Student: The target is a bacterial DinB-family protein, possibly just one domain of it, and the binder is a 65-residue minibinder. Here are the starting sequences.
Target: MHTLSTELADLFARDISRVIQEIEAFPDTPSIWQTVPGVPNAAGTLALHLEGNLREFIGRQLGQIAFTRDRPLEFSARGVEKSELIARLEAVKVSIPPVIARLTDAQLGAHFPEEYMGKPIVNRQFLVHLLAHLNYHLGQVDYLRRVVTGKAAIDLAQL
Starting binder: MTLMERMLQEFAEMDEEEAEQLENDFLKEVWRKFKEKGGNSPEEVLDFLKSSSEDALEAFIFFFL

Computed backbone of the complex, before any changes:
């Protein structure tokens, strides 16, 4: 049965998988941390940021999964091993989409636990925002990989 | 402290090197102007974002969180 919650969960699972595929396609750990002129962050930084963002706003806030986010560390860390990044993103793929999938229509229509800059926001609207955010950084990781490795596109036809 | 107050505080506490990592050039300029005014608290950040433009607030939400 396809509900809005299961449809959103599938899209998050798909796009988290795409981030994992992108990181897997780098040949080694140093390449994941290679910077590109005019681009402020390497792919590794973006992967850590996506992990922290998804675990905080979906995992902890909507799913009550214990997590202490350290956003500054997402941007200051360097050289996290390729295998560790993949393991952390696989854990995100295991834990985050199920939180979304079990939301009822009533919960999707309810307000997110915190107001958004003085404004309440509906959970489904915020989830669409987070999906857009995930895709934005996925696109950045994809282009960083292409520039750094010179390799062709990864097959993204999994909807 | 709420999650939003913590995020605003983290924005206010960035140094120049951290600000250079911001993904959005407009948000980076907003941060620079905020620091030039001598701001350093969550309330001051929120007030500054709101008074600057809807674009500044939206950029913070999308690119900083």
């Amino acid at each position: 049965m396809h509900t809005l919650s299961t449809e959103l969960a599938d899209l998050f699972a798909r796009d988290i998988s795409r981030v994992i595929q992108e990181i897997e396609a780098f040949p080694d750990t140093p390449s994941i941390w290679q910077t590109v002129p005019g681009v402020p962050n390497a792919a590794g930084t973006l992967a850590l940021h996506l992990e922290g963002n998804l675990r905080e706003f979906i995992g902890r806030q909507l799913g009550q999964i214990a997590f202490t986010r350290d956003r500054p560390l997402e941007f200051s860390a360097r050289g996290v091993e390729k295998s560790e990044l993949i393991a952390r993103l696989e854990a995100v793929k295991v834990s985050i989409p199920p939180v979304i999938a079990r939301l009822t229509d009533a919960q999707l229509g309810a307000h997110f636990p915190e107001e958004y800059m003085g404004k309440p926001i509906v959970n489904r609207q915020f989830l669409v925002h987070l999906l857009a955010h995930l895709n934005y950084h996925l696109g950045q990781v994809d282009y960083l990989r292409r520039v750094v490795t010179g390799k062709a596109a990864i097959d993204l036809a999994q909807l | 402290m709420t999650l939003m107050e913590r995020m605003l505080q983290e924005f206010a506490e960035m140094d120049e090197e951290e600000a250079e990592q911001l993904e959005n050039d407009f948000l980076k300029e907003v941060w620079r102007k905020f620091k030039e005014k001598g701001g350093n608290s969550p309330e001051e950040v929120l007030d500054f974002l709101k008074s600057s433009s809807e674009d500044a607030l939206e950029a913070f939400i999308f690119f900083f969180l």
What does the binder hold on to?

Tutor: DinB-family proteins are typically helical bundles, and the site here is a mostly helical surface with a loop beside it. Target Phe57, Tyr116, Met117, Phe126, His129, His133 and Tyr136 give it a greasy, aromatic character. Around them lie charged and polar groups: Glu56, Glu114, Arg60, Arg69, Arg71, Asn41, Asn53 and Gln140. The binder covers this with its first helix, the loop around Glu23 and, above all, its C-terminal helix, residues 54 to 64, plus residue 65. The structures and the changes in binding are a model's predictions, not observations, so whether any design really binds is unknown.

Student: Begin in the C-terminal helix. What does I61M do?

Tutor: I61M scores above the starting design and becomes the working design. Binder Ile61 rests against target Met117. Met61 instead lies against Tyr116 and His129, and its backbone hydrogen-bonds to both. A plausible reason is that methionine's longer, flexible side chain suits this greasy patch.

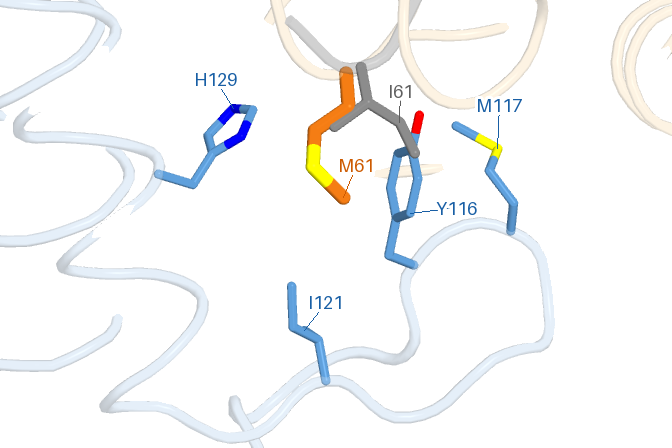
I61M, with the old side chain in gray, the new one in orange and target residues, including Tyr116, Met117 and His129, in blue. In every panel, a dashed line is a polar contact in that particular model; the description keeps to bonds found in a majority of the models.

Student: Next, L3T in the first helix together with L65I at the C-terminus?

Tutor: The pair is predicted to stabilize the complex, so both mutations join the working design. Leu3 sits on Glu56, Phe57 and Gln61. Thr3 still touches Glu56 and Phe57, and adds side-chain hydrogen bonds to Glu56, Arg60, Gln61 and Glu114. Ile65 keeps its backbone bonds to Asn53 and Arg69, while its side chain trades Tyr116 for His133. A hydroxyl probably fits the polar surroundings of position 3 better than leucine does, but the two mutations are not separated.

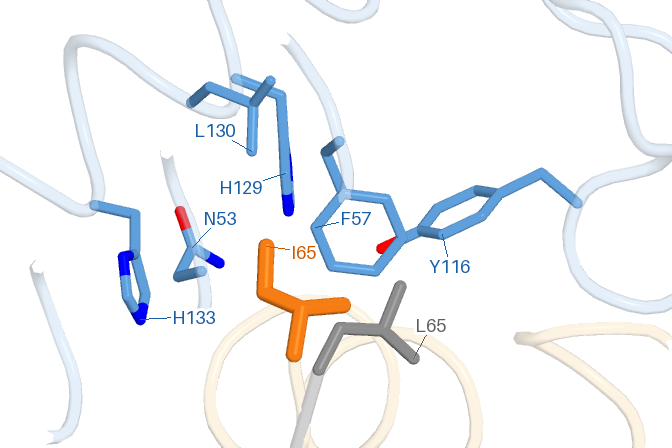
L65I beside target Asn53, Phe57, Tyr116, His129 and His133.

Student: Now F63R, near the end of that last helix?

Tutor: F63R underperforms the working design in silico and is dropped. Phe63 leans on target Tyr136, and its backbone hydrogen-bonds to Arg71. Arg63 still reaches Tyr136 but loses the backbone bond. Swapping an aromatic ring for a charged chain against a tyrosine is a likely cost.

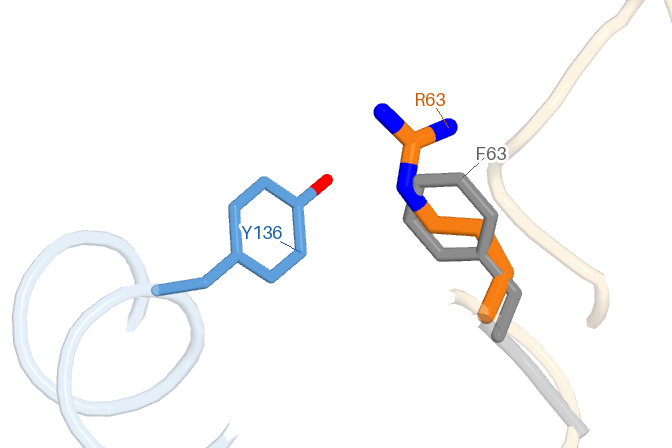
F63R against target Tyr136.

Student: What about F64G with I65L?

Tutor: This design scores far below the working design, which stays as it was. Phe64 covers target Arg71; Gly64 keeps only the backbone bond there. Leu65 holds its backbone bonds and touches Phe57 and Phe126 instead of Phe57 and His133. The missing side chain at 64 is the obvious suspect, though this pair alone cannot prove it.

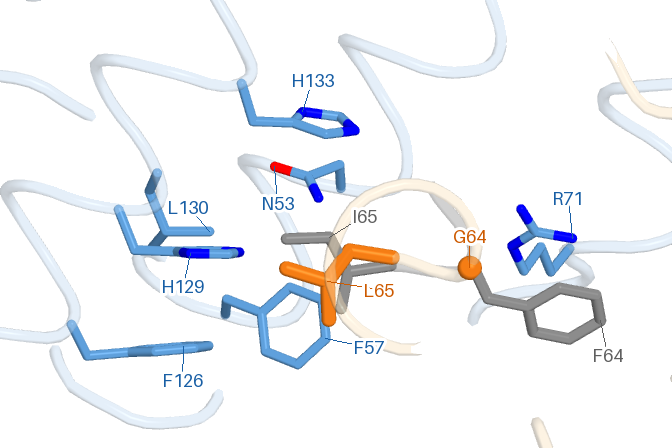
F64G and I65L near target Asn53, Phe57, Arg71, Phe126, His129 and His133.

Student: Then F64A alone, keeping Ile65?

Tutor: Predicted affinity decreases, and the mutation is not kept. Ala64 retains the backbone bond to Arg71, but its side chain no longer covers that residue, and binder Glu10 loses its contact with Arg71 too. Alanine is probably just too small here.

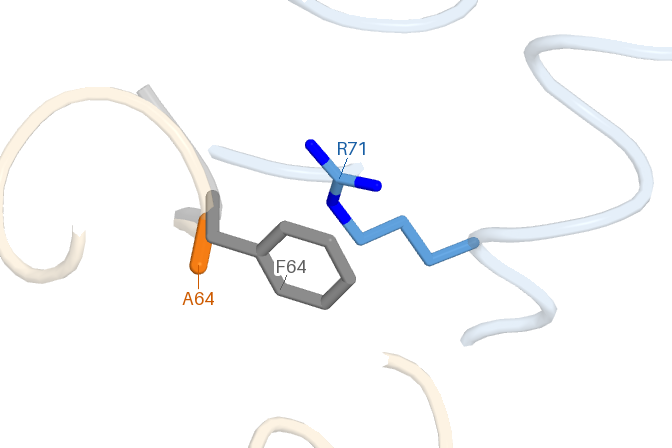
F64A at target Arg71.

Student: And F64G alone?

Tutor: It is expected to hurt badly, more than alanine does, so Phe64 remains. Again only the backbone bond to Arg71 survives, and Thr3 loses contact with Glu56. Glycine has no side chain and also loosens a helix, which may explain the extra cost. The large drop therefore doesn't need Leu65.

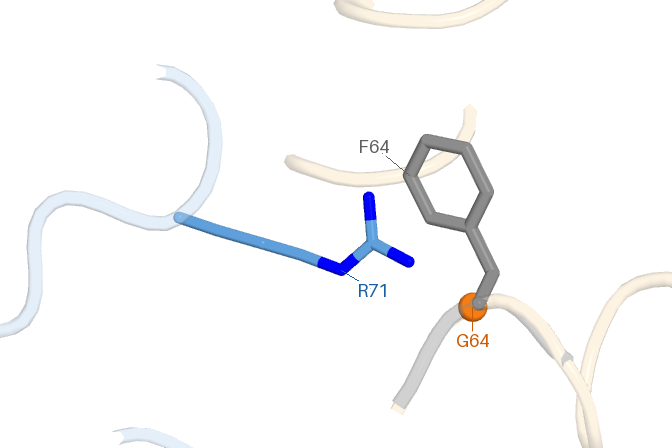
F64G at target Arg71.

Student: Moving to the loop, how do L22F and E23T do together?

Tutor: They are predicted to destabilize the complex strongly, and neither is carried forward. Residue 22 only grazes the target, at Pro40 before and at Pro40 and Asn41 after. Glu23 hydrogen-bonds to Asn41 and Gln140; Thr23 gives up both and sits against Phe75 and His137. Losing the acidic group is a reasonable suspect, but the mutations came as a pair.

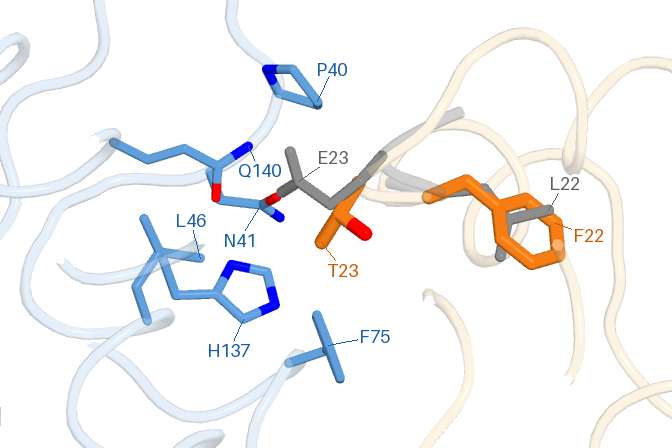
L22F and E23T near target Pro40, Asn41, Phe75, His137 and Gln140.

Student: What of E10R in the first helix with F64Y?

Tutor: That design scores below the working design and is set aside. Tyr64 keeps Phe64's contacts with Arg71. Glu10 touches Arg71 and Pro72, whereas Arg10 touches only Pro72. Placing a positive charge near target Arg71 probably does the damage, although F64Y is not tested alone.

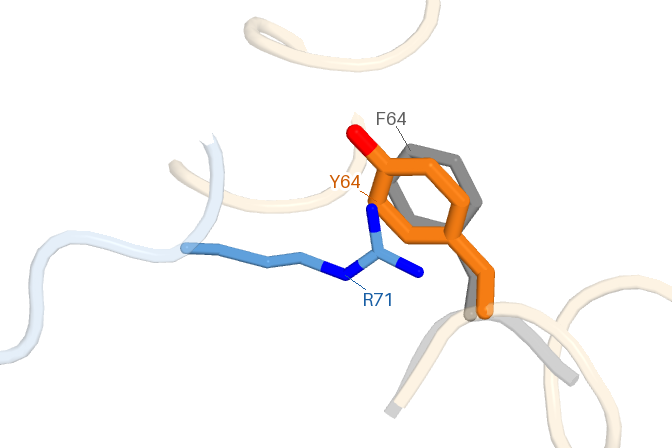
F64Y at target Arg71.

Student: F64N with I65V?

Tutor: Predicted affinity falls a long way, and the working design is unchanged. Asn64 keeps its backbone bond to Arg71 but not the side-chain cover. Val65 preserves all of Ile65's contacts, so the short, polar Asn64 looks the likelier culprit, without being isolated.

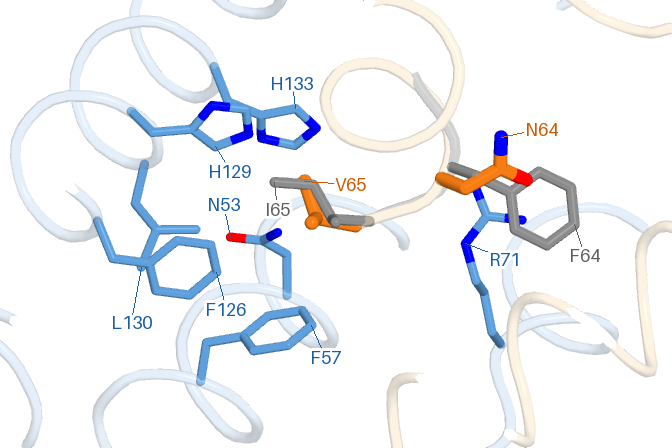
F64N and I65V near target Asn53, Phe57, Arg71, His129 and His133.

Student: Does L8F, in the first helix, change anything?

Tutor: Very little: it scores level with the working design and is not adopted. Leu8 only brushes target Met117, and Phe8 makes fuller contact. Meanwhile binder Leu57 loses its own contact with Met117, so the larger ring may simply replace cover that was already there.

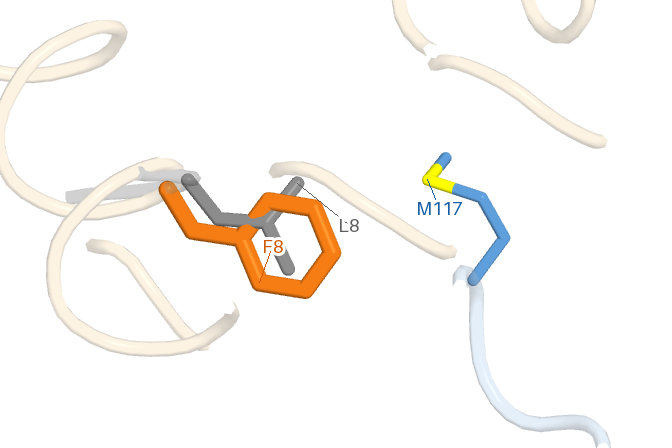
L8F beside target Met117.

Student: Back to the loop: E23Q, with M61L?

Tutor: The pair underperforms in silico, so Glu23 and Met61 stay. Gln23 keeps the hydrogen bond to Gln140 but loses the one to Asn41, and touches His137. Leu61 makes the same contacts as Met61. That points towards the lost negative charge at 23, though only as an inference from a paired change.

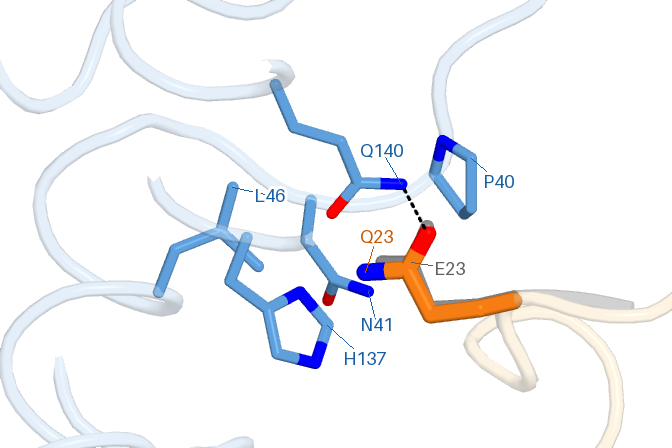
E23Q near target Pro40, Asn41, His137 and Gln140.

Student: F64R together with I65M?

Tutor: No clear change is predicted, and the working design stands. Arg64 keeps the backbone bond to Arg71 while its side chain moves to Phe75. Met65 keeps its backbone bonds and touches Phe57, Tyr116 and Phe126. Perhaps a long side chain at 64 can find other cover where a short one cannot, but Met65 may be compensating.

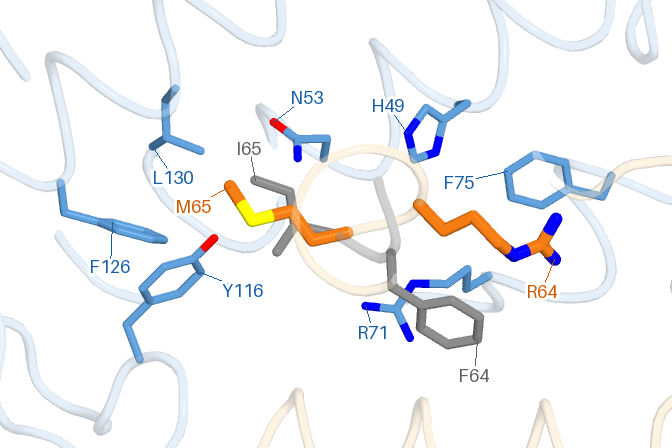
F64R and I65M near target Asn53, Arg71, Phe75, Tyr116 and Phe126.

Student: And T3H?

Tutor: It comes out about even with the working design, so Thr3 stays. His3 loses the side-chain bonds to Glu56, Arg60, Gln61 and Glu114, but gains one to Arg69 and still touches Glu56 and Phe57. Another polar side chain seems able to make up for what threonine offers.

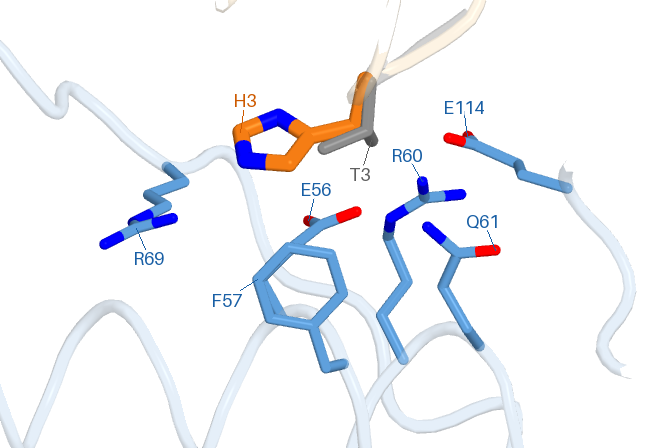
T3H among target Glu56, Phe57, Arg60, Gln61, Arg69 and Glu114.

Student: What happens with E10P and F62W?

Tutor: The design falls far below the working design and is rejected. Trp62 touches the same residues as Phe62: His129, Ala132, His133 and Tyr136. Pro10 loses Glu10's contact with Arg71, and proline tends to disrupt a helix, so it is the likelier problem. The contacts don't settle whether Trp62 also hurts.

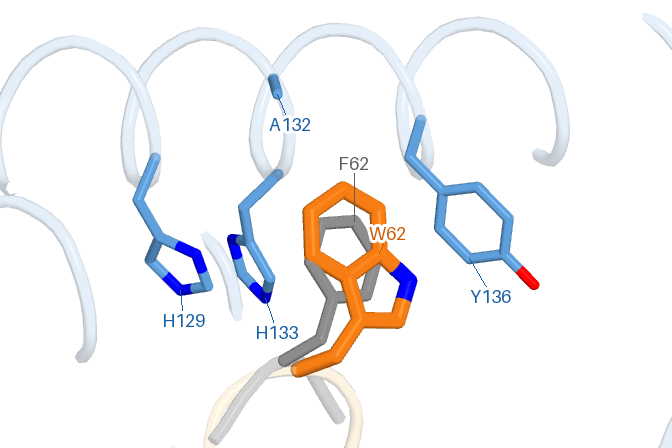
F62W against target His129, Ala132, His133 and Tyr136.

Student: T2H with I65Q?

Tutor: Together they are expected to hurt, and both are discarded. His2 still contacts Glu114. Gln65 gains a side-chain hydrogen bond to His129 but loses the backbone bond to Asn53. That loss may outweigh the gain, though T2H could contribute.

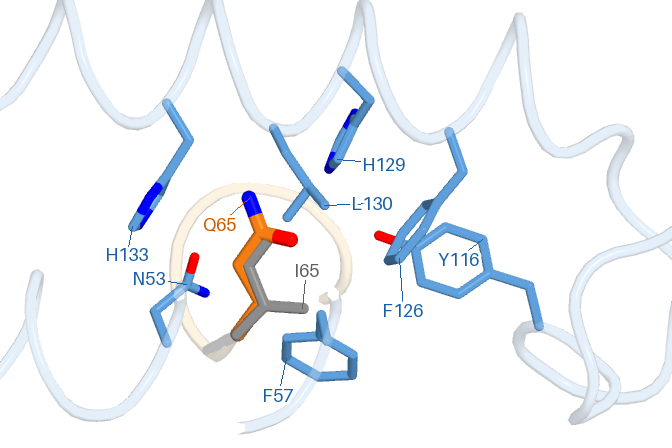
I65Q near target Asn53, Phe57, Tyr116, His129 and His133.

Student: And E23D with I65T?

Tutor: This pair outperforms the working design in silico and replaces it. Asp23 keeps the hydrogen bond to Gln140, loses the one to Asn41 and touches Pro40. Thr65 keeps its backbone bonds to Asn53 and Arg69, still rests on Phe57, and adds a side-chain bond to His129. A small polar group that leaves the backbone bonds intact seems to suit position 65, but Asp23 may share the credit.

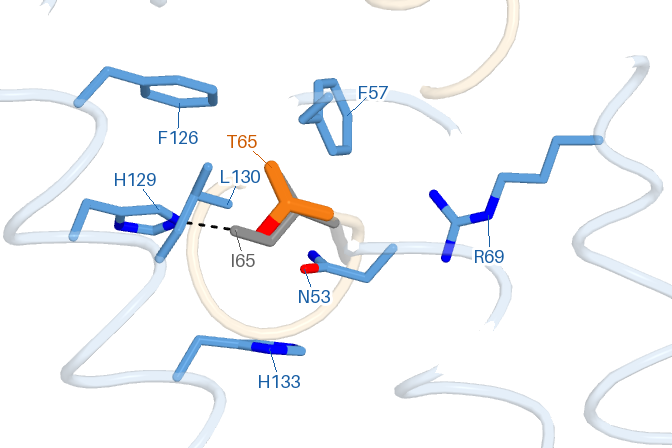
I65T near target Asn53, Phe57, Arg69, His129 and His133.

Student: So which design is best overall?

Tutor: The one just described, which is predicted to bind far better than the start. It carries L3T, E23D, I61M and, relative to the original leucine, L65T.
Best design: MTTMERMLQEFAEMDEEEAEQLDNDFLKEVWRKFKEKGGNSPEEVLDFLKSSSEDALEAFMFFFT

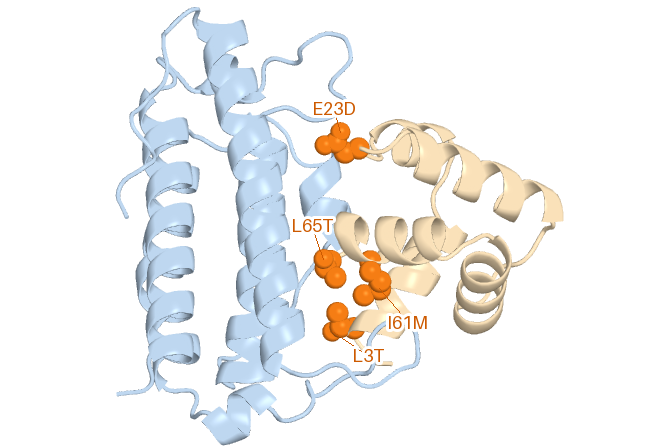
The whole complex, with the target in pale blue, the binder in pale orange and the side chains that differ from the start as orange spheres.

Student: What, then, does this target want from a binder?

Tutor: The predictions favor a greasy C-terminal helix with polar groups at its edges. At 61, a flexible hydrophobic such as methionine suits Tyr116 and Met117. At 62 and 63, keep aromatics facing the His129 to Tyr136 stretch; arginine at 63 is disfavored, while tryptophan at 62 remains unresolved. Position 64 needs a side chain with reach over Arg71 or Phe75: avoid glycine and alanine, and probably asparagine.

At 65, protect the backbone bonds to Asn53 and Arg69; threonine looks best, with its partner mutation sharing the credit. At 3, polar threonine or histidine serves about equally well beside Glu56. At 10, keep glutamate, which forms a salt bridge with Arg71 in the best design; arginine and proline both appear in weaker designs, though never alone. At 23, an acidic residue looks preferable to threonine or glutamine, again judging only from paired changes.